# Tuning a helical minibinder against GidA

A lone proline, set where a loop turns into a helix, marks one side of this binding site. The rest is a largely helical surface of tyrosines, aliphatic side chains and charged residues. It belongs to the tRNA uridine 5-carboxymethylaminomethyl modification enzyme GidA from Alistipes sp., and the sequence here may be a single domain.

Target: MQKKSLVESLVAFARDLSVKAAEINDYLKTIGSDPLTQGRKLHDILMRNNTSFETLQEVLPKLKKFIEKNGMNEEVIEEAEIQIKYKGYIEREKFIAEKLHRLENISIPDNFDYFSMNALTIEARQKLDRIRPTTIGQASRIPGVSPADVNVLLVKFGR

Starting binder, 90 residues: ESRAKKLARILKDLAKLLKRRGKRKLKRAGGNSKAEALQRKFDDYLDSVLSQADALADSDDDESIFVLLQALRQLLEMAEAFDEEVAKSQ

The predicted pose of the binder on its target:
């Protein structure tokens, strides 16, 4: 509970902190990233390649002070990065969210014979047969069903 | 950069991050056999993602994007399950 509260506060701080071009452009150059032409929120900078809270603390004193003031450890910092870079990316990409919604709900017949699909791995056939997911979205969340297996199911049922 | 290729790069970056993170957390937890089993399943899935992401990104179609996004969500869910199991060691 306390860890989740600290993670949320660091994510909120990153959304609120404005970073000026003069503060960050030397850092961006060293990591091979394009310079800012105007101020940006820290969370937008964190979505760039090769950025991290660890390295950004060394060039953004307000970030360093906030982390130290709140006693945020490595785990809190890492979890906030994951939320900003990866969970936030999914939520922000409007077109991706629309495509995921439509494809996730494609139905799989209850009585489908997975062992007839040689393109699936043996592990995928066994788990799909045992679990009997009703949609592609459910199938994609089964451990042992690989990305290639999900694609095979989409080709079969997504027409 | 196409959207599918950008997503594949993001997915591979997350997979590498979660591999290192999992090893670190297991060392700190010490002797949690359920967490070790989850990490082995996670490593198998990570390997499938790393081997398949580039081929899936060759097509910038709706199906390829869906598969890559589901892999991204699956990685995050497996990391949460691993974290919950590691937390029991405290």
């Amino acid at each position: 509970m306390q860890k989740k509260s600290l993670v949320e506060s660091l994510v909120a701080f990153a959304r609120d902190l404005s970073v000026k071009a003069a503060e960050i452009n030397d850092y961006l150059k060293t990591i091979g990233s394009d310079p800012l032409t105007q101020g940006r929120k820290l969370h937008d900078i964190l979505m760039r390649n090769n950025t991290s809270f660890e390295t950004l603390q060394e060039v953004l004193p307000k970030l360093k002070k906030f982390i130290e003031k709140n006693g945020m450890n490595e785990e809190v910092i890492e979890e906030a990065e994951i939320q900003i870079k990866y969970k936030g990316y999914i939520e922000r990409e409007k077109f991706i969210a629309e495509k995921l919604h439509r494809l996730e709900n494609i139905s799989i017949p209850d009585n489908f014979d997975y062992f007839s699909m040689n393109a699936l791995t043996i592990e995928a056939r066994q788990k799909l047969d045992r679990i009997r997911p009703t949609t592609i979205g459910q199938a994609s969340r089964i451990p042992g069903v690989s990305p290639a297996d999900v694609n095979v199911l989409l080709v079969k049922f997504g027409r | 950069e196409s959207r599918a290729k950008k997503l594949a790069r993001i997915l591979k970056d997350l997979a590498k991050l979660l591999k290192r993170r999992g090893k670190r957390k297991l060392k700190r937890a010490g002797g949690n056999s359920k967490a070790e089993a989850l990490q082995r399943k996670f490593d198998d899935y990570l390997d499938s993602v790393l081997s398949q992401a580039d081929a899936l990104a060759d097509s910038d179609d709706d199906e390829s994007i869906f598969v890559l996004l589901q892999a991204l969500r699956q990685l995050l869910e497996m990391a949460e399950a691993f974290d919950e199991e590691v937390a029991k060691s405290q």

Nothing here is measured: all structures and effects on binding are a model's predictions. Each variant is made from the incumbent, the best design so far, and compared with it. Edited residues always belong to the binder.

## 1. Position 67

Isoleucine in place of Val67 leaves predicted affinity about the same. On the third helix, the valine lies against the target's Pro147, Val150 and Asn151. Isoleucine also reaches Leu154, but the binder's Gln52 and Leu56 lose contacts nearby, which may cancel the gain. Valine stays.

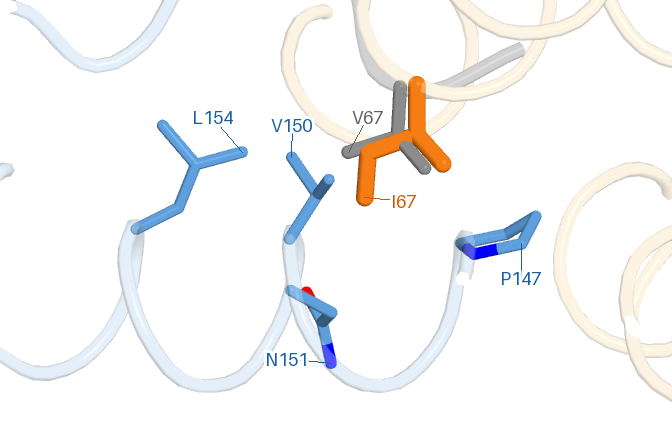
Isoleucine in place of Val67 near Pro147, Val150, Asn151 and Leu154, with the old side chain gray, the new one orange and target residues blue. Each close-up shows one of several predicted models, with close polar atoms joined by dashes; some don't hold up in repeat predictions, and the text doesn't count them.

## 2. Position 13

With asparagine in place of Asp13, the variant ranks level with the incumbent and is set aside. Both side chains only graze the target's Tyr86 from the first helix, so the charge seems to matter little in this pose.

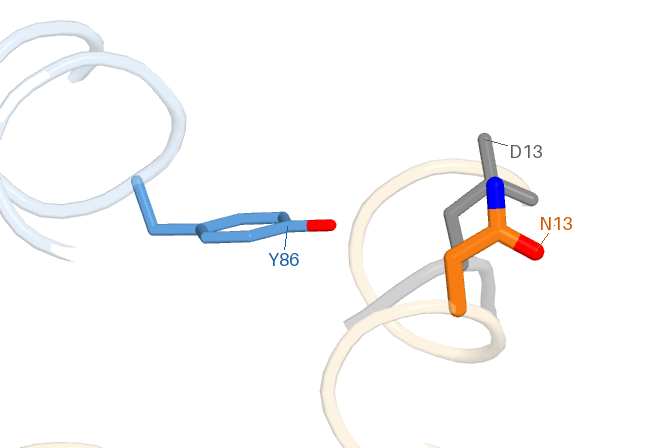
Asparagine in place of Asp13, with the target's Tyr86.

## 3. Position 56

Methionine in place of Leu56 scores alongside the incumbent. This second-helix position keeps touching the target's Pro147 and trades Asn151 for Ala148. One nonpolar side chain apparently serves as well as the other, and leucine remains.

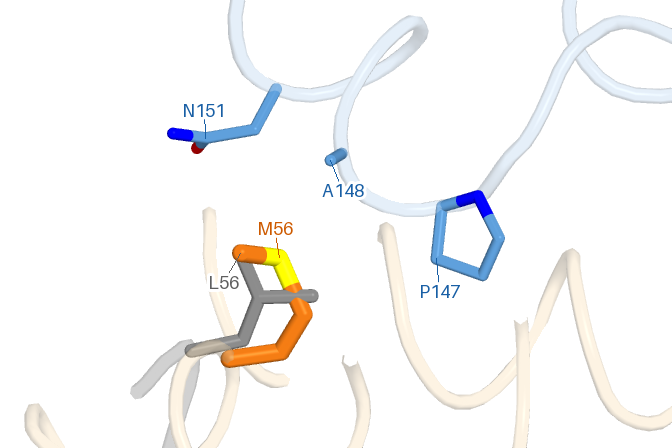
Methionine in place of Leu56, with the target's Pro147, Ala148 and Asn151.

## 4. Position 76

Phenylalanine in place of Leu76 makes no real difference to the ranking. The third-helix leucine rests against the target's Lys87, whereas the ring meets Ile82 and Tyr86. Contact moves without evident benefit, and the edit is not kept.

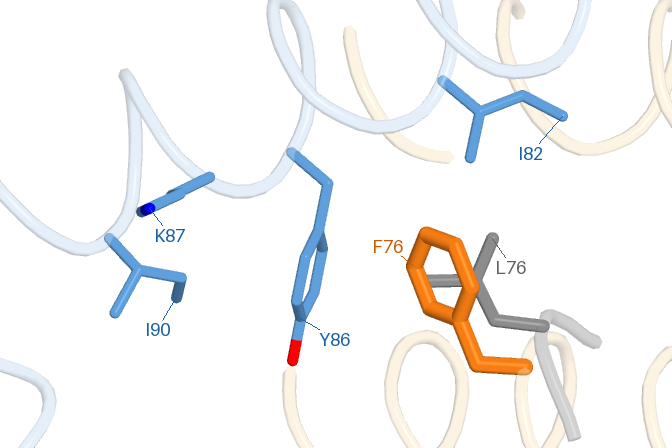
Phenylalanine in place of Leu76, with the target's Ile82, Tyr86, Lys87 and Ile90.

## 5. Positions 24, 25 and 66

This variant carries lysine in place of Arg24, glutamate in place of Lys25 and leucine in place of Phe66, and it ranks lower. Originally, Arg24 and Lys25 form salt bridges from the first helix to the target's Glu78 and Glu75, respectively. Phe66, on the third, nestles among the target's Leu100, Leu103, Glu104, Ile136 and Leu154.

The variant cannot be placed reliably on the target, so its contacts are unknown. Reversing a charge beside an acidic patch could hurt, as could shrinking a well-enclosed ring, but the effects cannot be separated. All three edits are dropped.

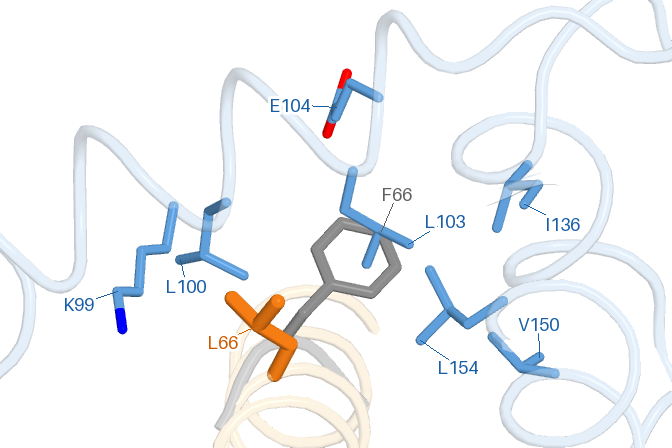
Leucine in place of Phe66, with target residues including Leu100, Leu103, Ile136 and Leu154.

## 6. Position 77

Predicted affinity holds steady with aspartate in place of Glu77. Either acid merely brushes the target's Arg141 from the third helix, so shortening it probably has little to disturb. The incumbent stands.

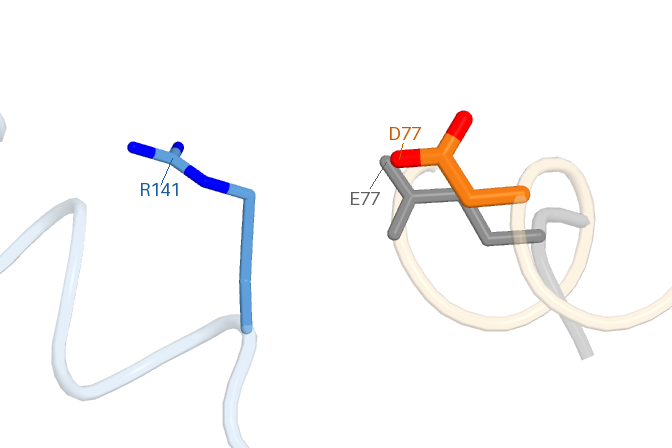
Aspartate in place of Glu77, with the target's Arg141.

## 7. Position 25

Proline in place of Lys25 decreases predicted affinity. The salt bridge to the target's Glu75 disappears, and proline finds no lasting partner. Lacking a backbone NH, it may also distort the first helix. The binder's Ala71 gains contact with the target's Pro147, but the variant is discarded.

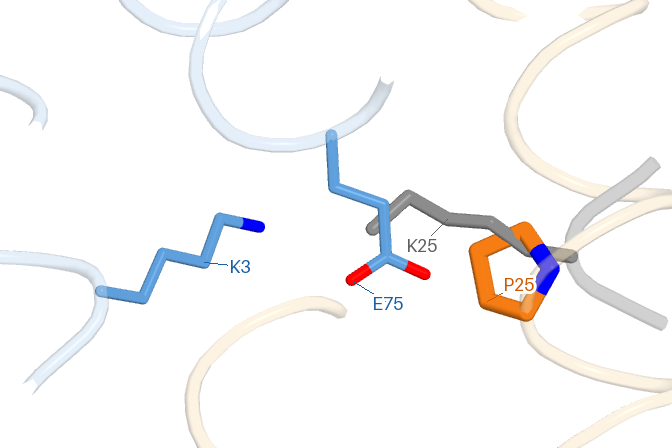
Proline in place of Lys25, with the target's Lys3 and Glu75.

## 8. Position 21

Asparagine in place of Arg21 scores below the incumbent. From the first helix, arginine lies along the target's Glu78 and pairs with Glu79. The short, neutral amide offers only a hydrogen bond to Glu78. This acidic stretch seems to prefer reach and positive charge here, so arginine stays.

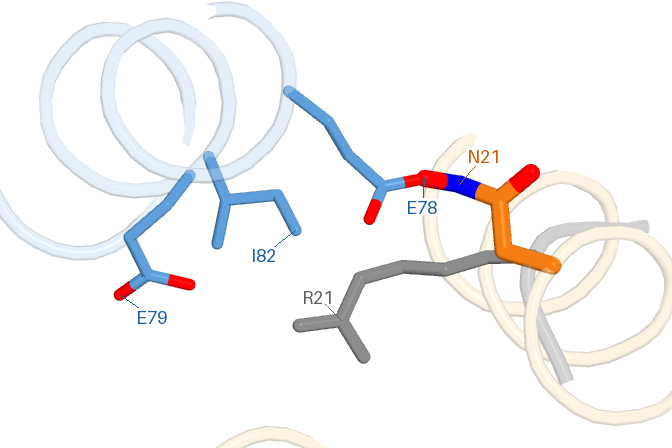
Asparagine in place of Arg21, with the target's Glu78, Glu79 and Ile82.

## 9. Positions 65, 69 and 70

Three third-helix edits come together: glutamate in place of Ile65, alanine in place of Leu69 and valine in place of Gln70. Predicted affinity increases, and the variant becomes the incumbent.

Position 65 leaves the target's Ile96 to lie against Phe95 and Lys99, forming a salt bridge with the lysine. Ala69 keeps the leucine's contact with Leu100 but not with Ile96. Val70 gives up Leu100 and a hydrogen bond to Ser140, and meets Leu103. Meanwhile, the binder's Phe66 exchanges the target's Leu100 and Glu104 for Lys99 and Arg102. Smaller side chains may let the helix settle differently, though no single edit can take the credit.

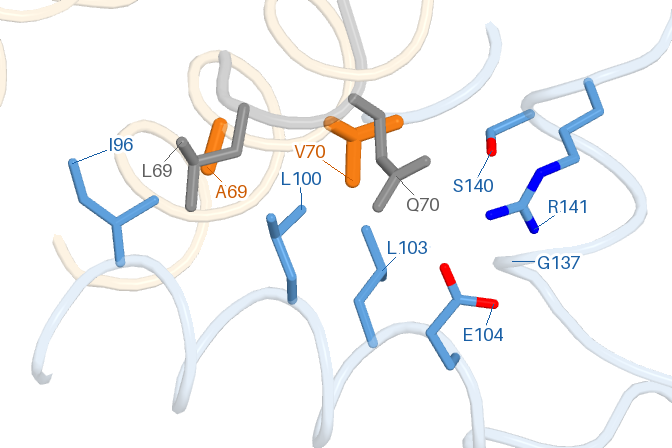
Valine in place of Gln70 and alanine in place of Leu69, with target residues including Ile96, Leu100, Leu103 and Ser140.

## 10. Position 80

Methionine in place of Glu80 ranks lower and is not kept. The third-helix glutamate forms a salt bridge with the target's Lys87, which uncharged methionine only skims. The binder's Leu56, Glu65 and Val67 also lose contacts, suggesting that the charge pair helps to seat the binder.

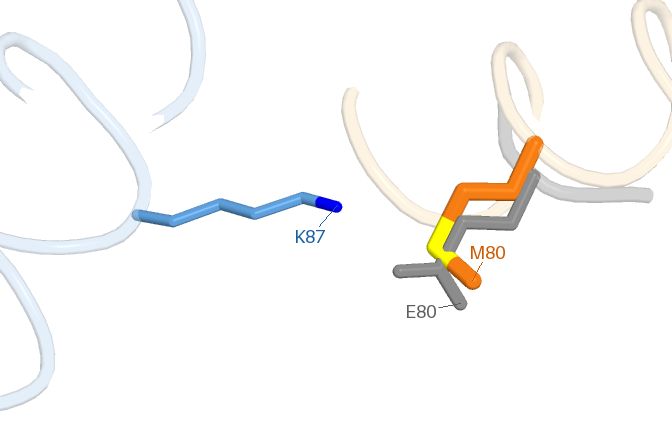
Methionine in place of Glu80, with the target's Lys87.

## 11. Position 72

With alanine in place of Leu72, predicted affinity decreases. Leucine projects from the third helix onto the target's Tyr89 and Ile90, while alanine touches only Tyr86. The first helix gains some contacts and loses others. A methyl group probably leaves this nonpolar surface poorly covered, and the edit is dropped.

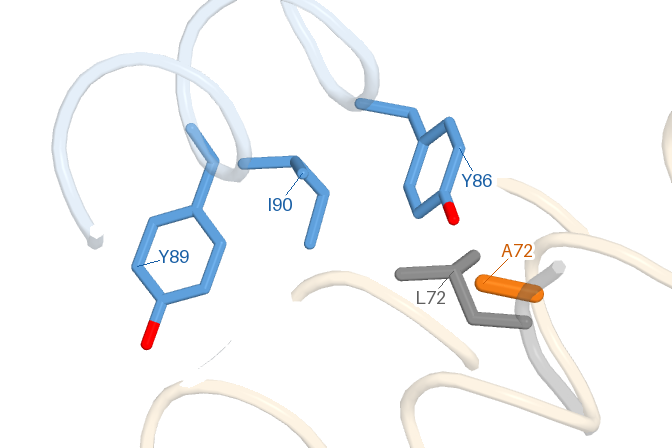
Alanine in place of Leu72, with the target's Tyr86, Tyr89 and Ile90.

## 12. Position 72

Tyrosine in place of Leu72 scores above the incumbent and replaces it. The ring retains the target's Tyr89 and Ile90 and adds Tyr86, and the residue hydrogen-bonds to the Tyr86 backbone. Broader coverage with a polar attachment plausibly outweighs the contacts lost by the binder's Lys6, Leu56 and Leu76.

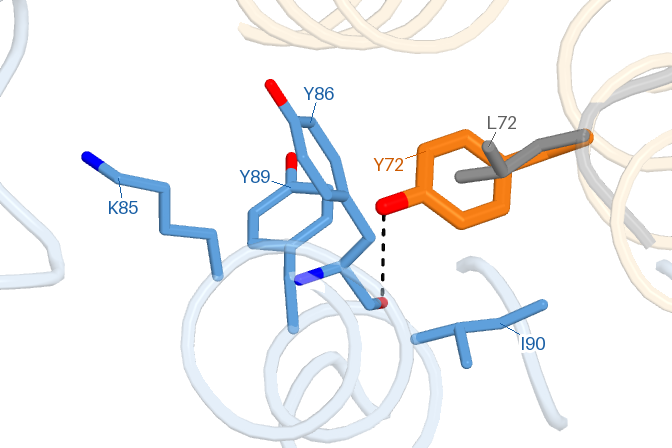
Tyrosine in place of Leu72, with the target's Lys85, Tyr86, Tyr89 and Ile90.

## 13. Position 24

Leucine in place of Arg24 ranks higher and is carried forward. The salt bridge to the target's Glu78 gives way to nonpolar contact with Glu79, and the pose changes. The binder's Leu14 now meets the target's Tyr89, Leu17 reaches Lys85, and Asp13 hydrogen-bonds to Asn49, while the start of the first helix loses contact with Phe95 and Ile96. The benefit may come from this reseating more than from the leucine itself.

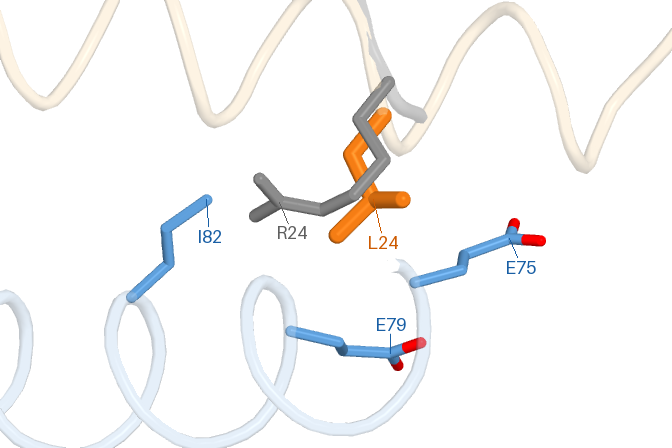
Leucine in place of Arg24, with the old binder overlaid on the new pose beside the target's Glu75, Glu79 and Ile82.

## 14. Position 63

Glutamine in place of Glu63 leaves the ranking essentially unchanged. The third-helix glutamate touches the target's Leu103 and Leu154 and pairs with Arg159. Glutamine keeps Leu154 and hydrogen-bonds to Asn151, apparently an even trade. Glutamate remains.

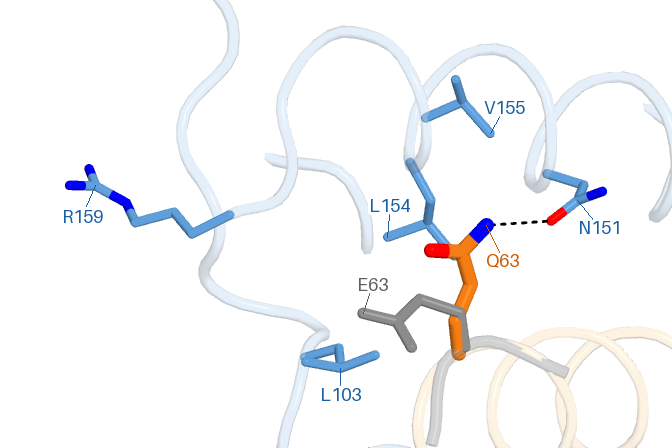
Glutamine in place of Glu63, with target residues including Leu103, Asn151, Leu154 and Arg159.

## 15. Position 78

Predicted affinity increases with arginine in place of Met78, making this the incumbent. Neither side chain keeps hold of the target from this third-helix position, so direct contacts do not explain the result. Elsewhere, the binder's Leu7, Ile10 and Leu14 gain contact with the target's Ile96, Arg92 and Tyr86, respectively, while the binder's Glu65 loses its salt bridge.

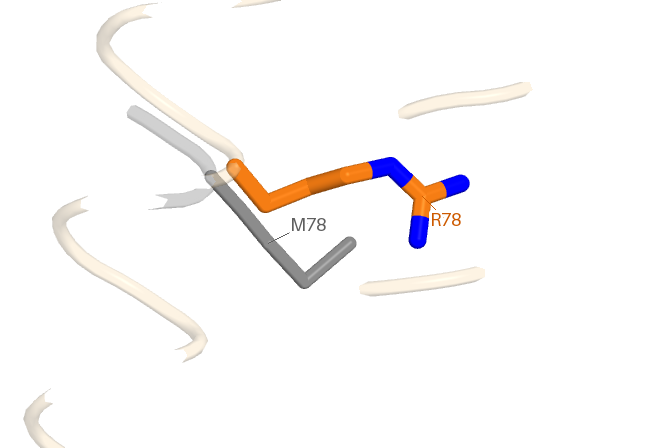
Arginine in place of Met78, with no target residue near enough to draw.

## 16. Position 72

Valine in place of Tyr72 scores far below the incumbent and is discarded. In the current pose, tyrosine lies against the target's Tyr89, Glu93 and Ile96 and hydrogen-bonds to the Tyr89 backbone. Valine retains only Glu93. Together with the alanine variant, this suggests that the position needs a large side chain.

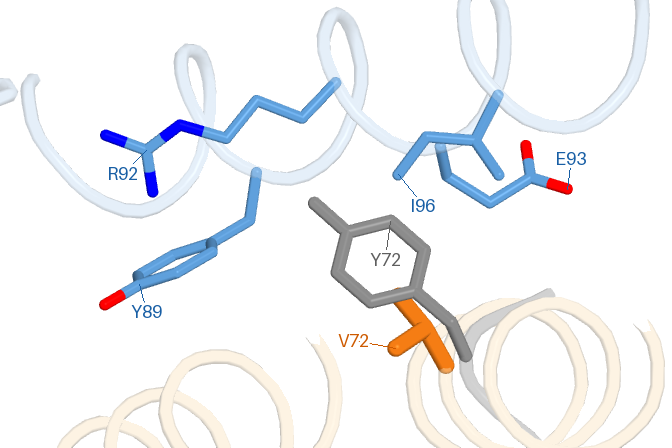
Valine in place of Tyr72, with the target's Tyr89, Arg92, Glu93 and Ile96.

## The resulting design

The best design is variant 15, which carries Leu24, Glu65, Ala69, Val70, Tyr72 and Arg78. It ranks far higher than the start, and its interface is predicted with confidence.

Final binder: ESRAKKLARILKDLAKLLKRRGKLKLKRAGGNSKAEALQRKFDDYLDSVLSQADALADSDDDESEFVLAVAYRQLLERAEAFDEEVAKSQ

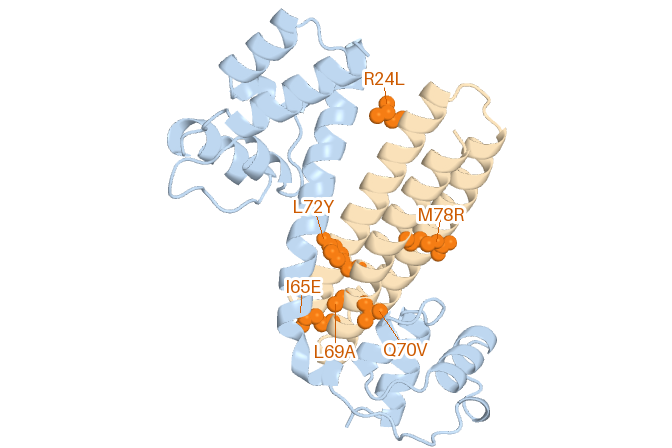
The final complex, with the target pale blue, the binder pale orange and side chains that differ from the start as orange spheres.

## What this target wants

The predictions favor a large aromatic residue at binder position 72, where tyrosine covers the target's Tyr89 and its neighbors and bonds to the backbone. The binder's Ile10, Leu14 and Leu17 extend the nonpolar cover over the target's Tyr86 and Tyr89. The binder's Phe66 sits among Leu100, Leu103, Ile136 and Leu154, although its role is never tested alone. Beside it, compact Val67 and Val70 meet the target's Pro147, and extra bulk at 67 brings no predicted gain.

Charge is favored selectively. The modelled outcomes support keeping the binder's Arg21, Lys25 and Glu80, each tested in an earlier pose where it pairs with an opposite charge. Yet leucine is preferred to arginine at position 24, so a salt bridge is not always worth preserving. Glu65, Ala69 and Val70 are supported only as a set, and Arg78 for no clear structural reason. Above all, the predictions argue against small side chains at 72, and they also disfavor proline at 25, asparagine at 21 and methionine at 80.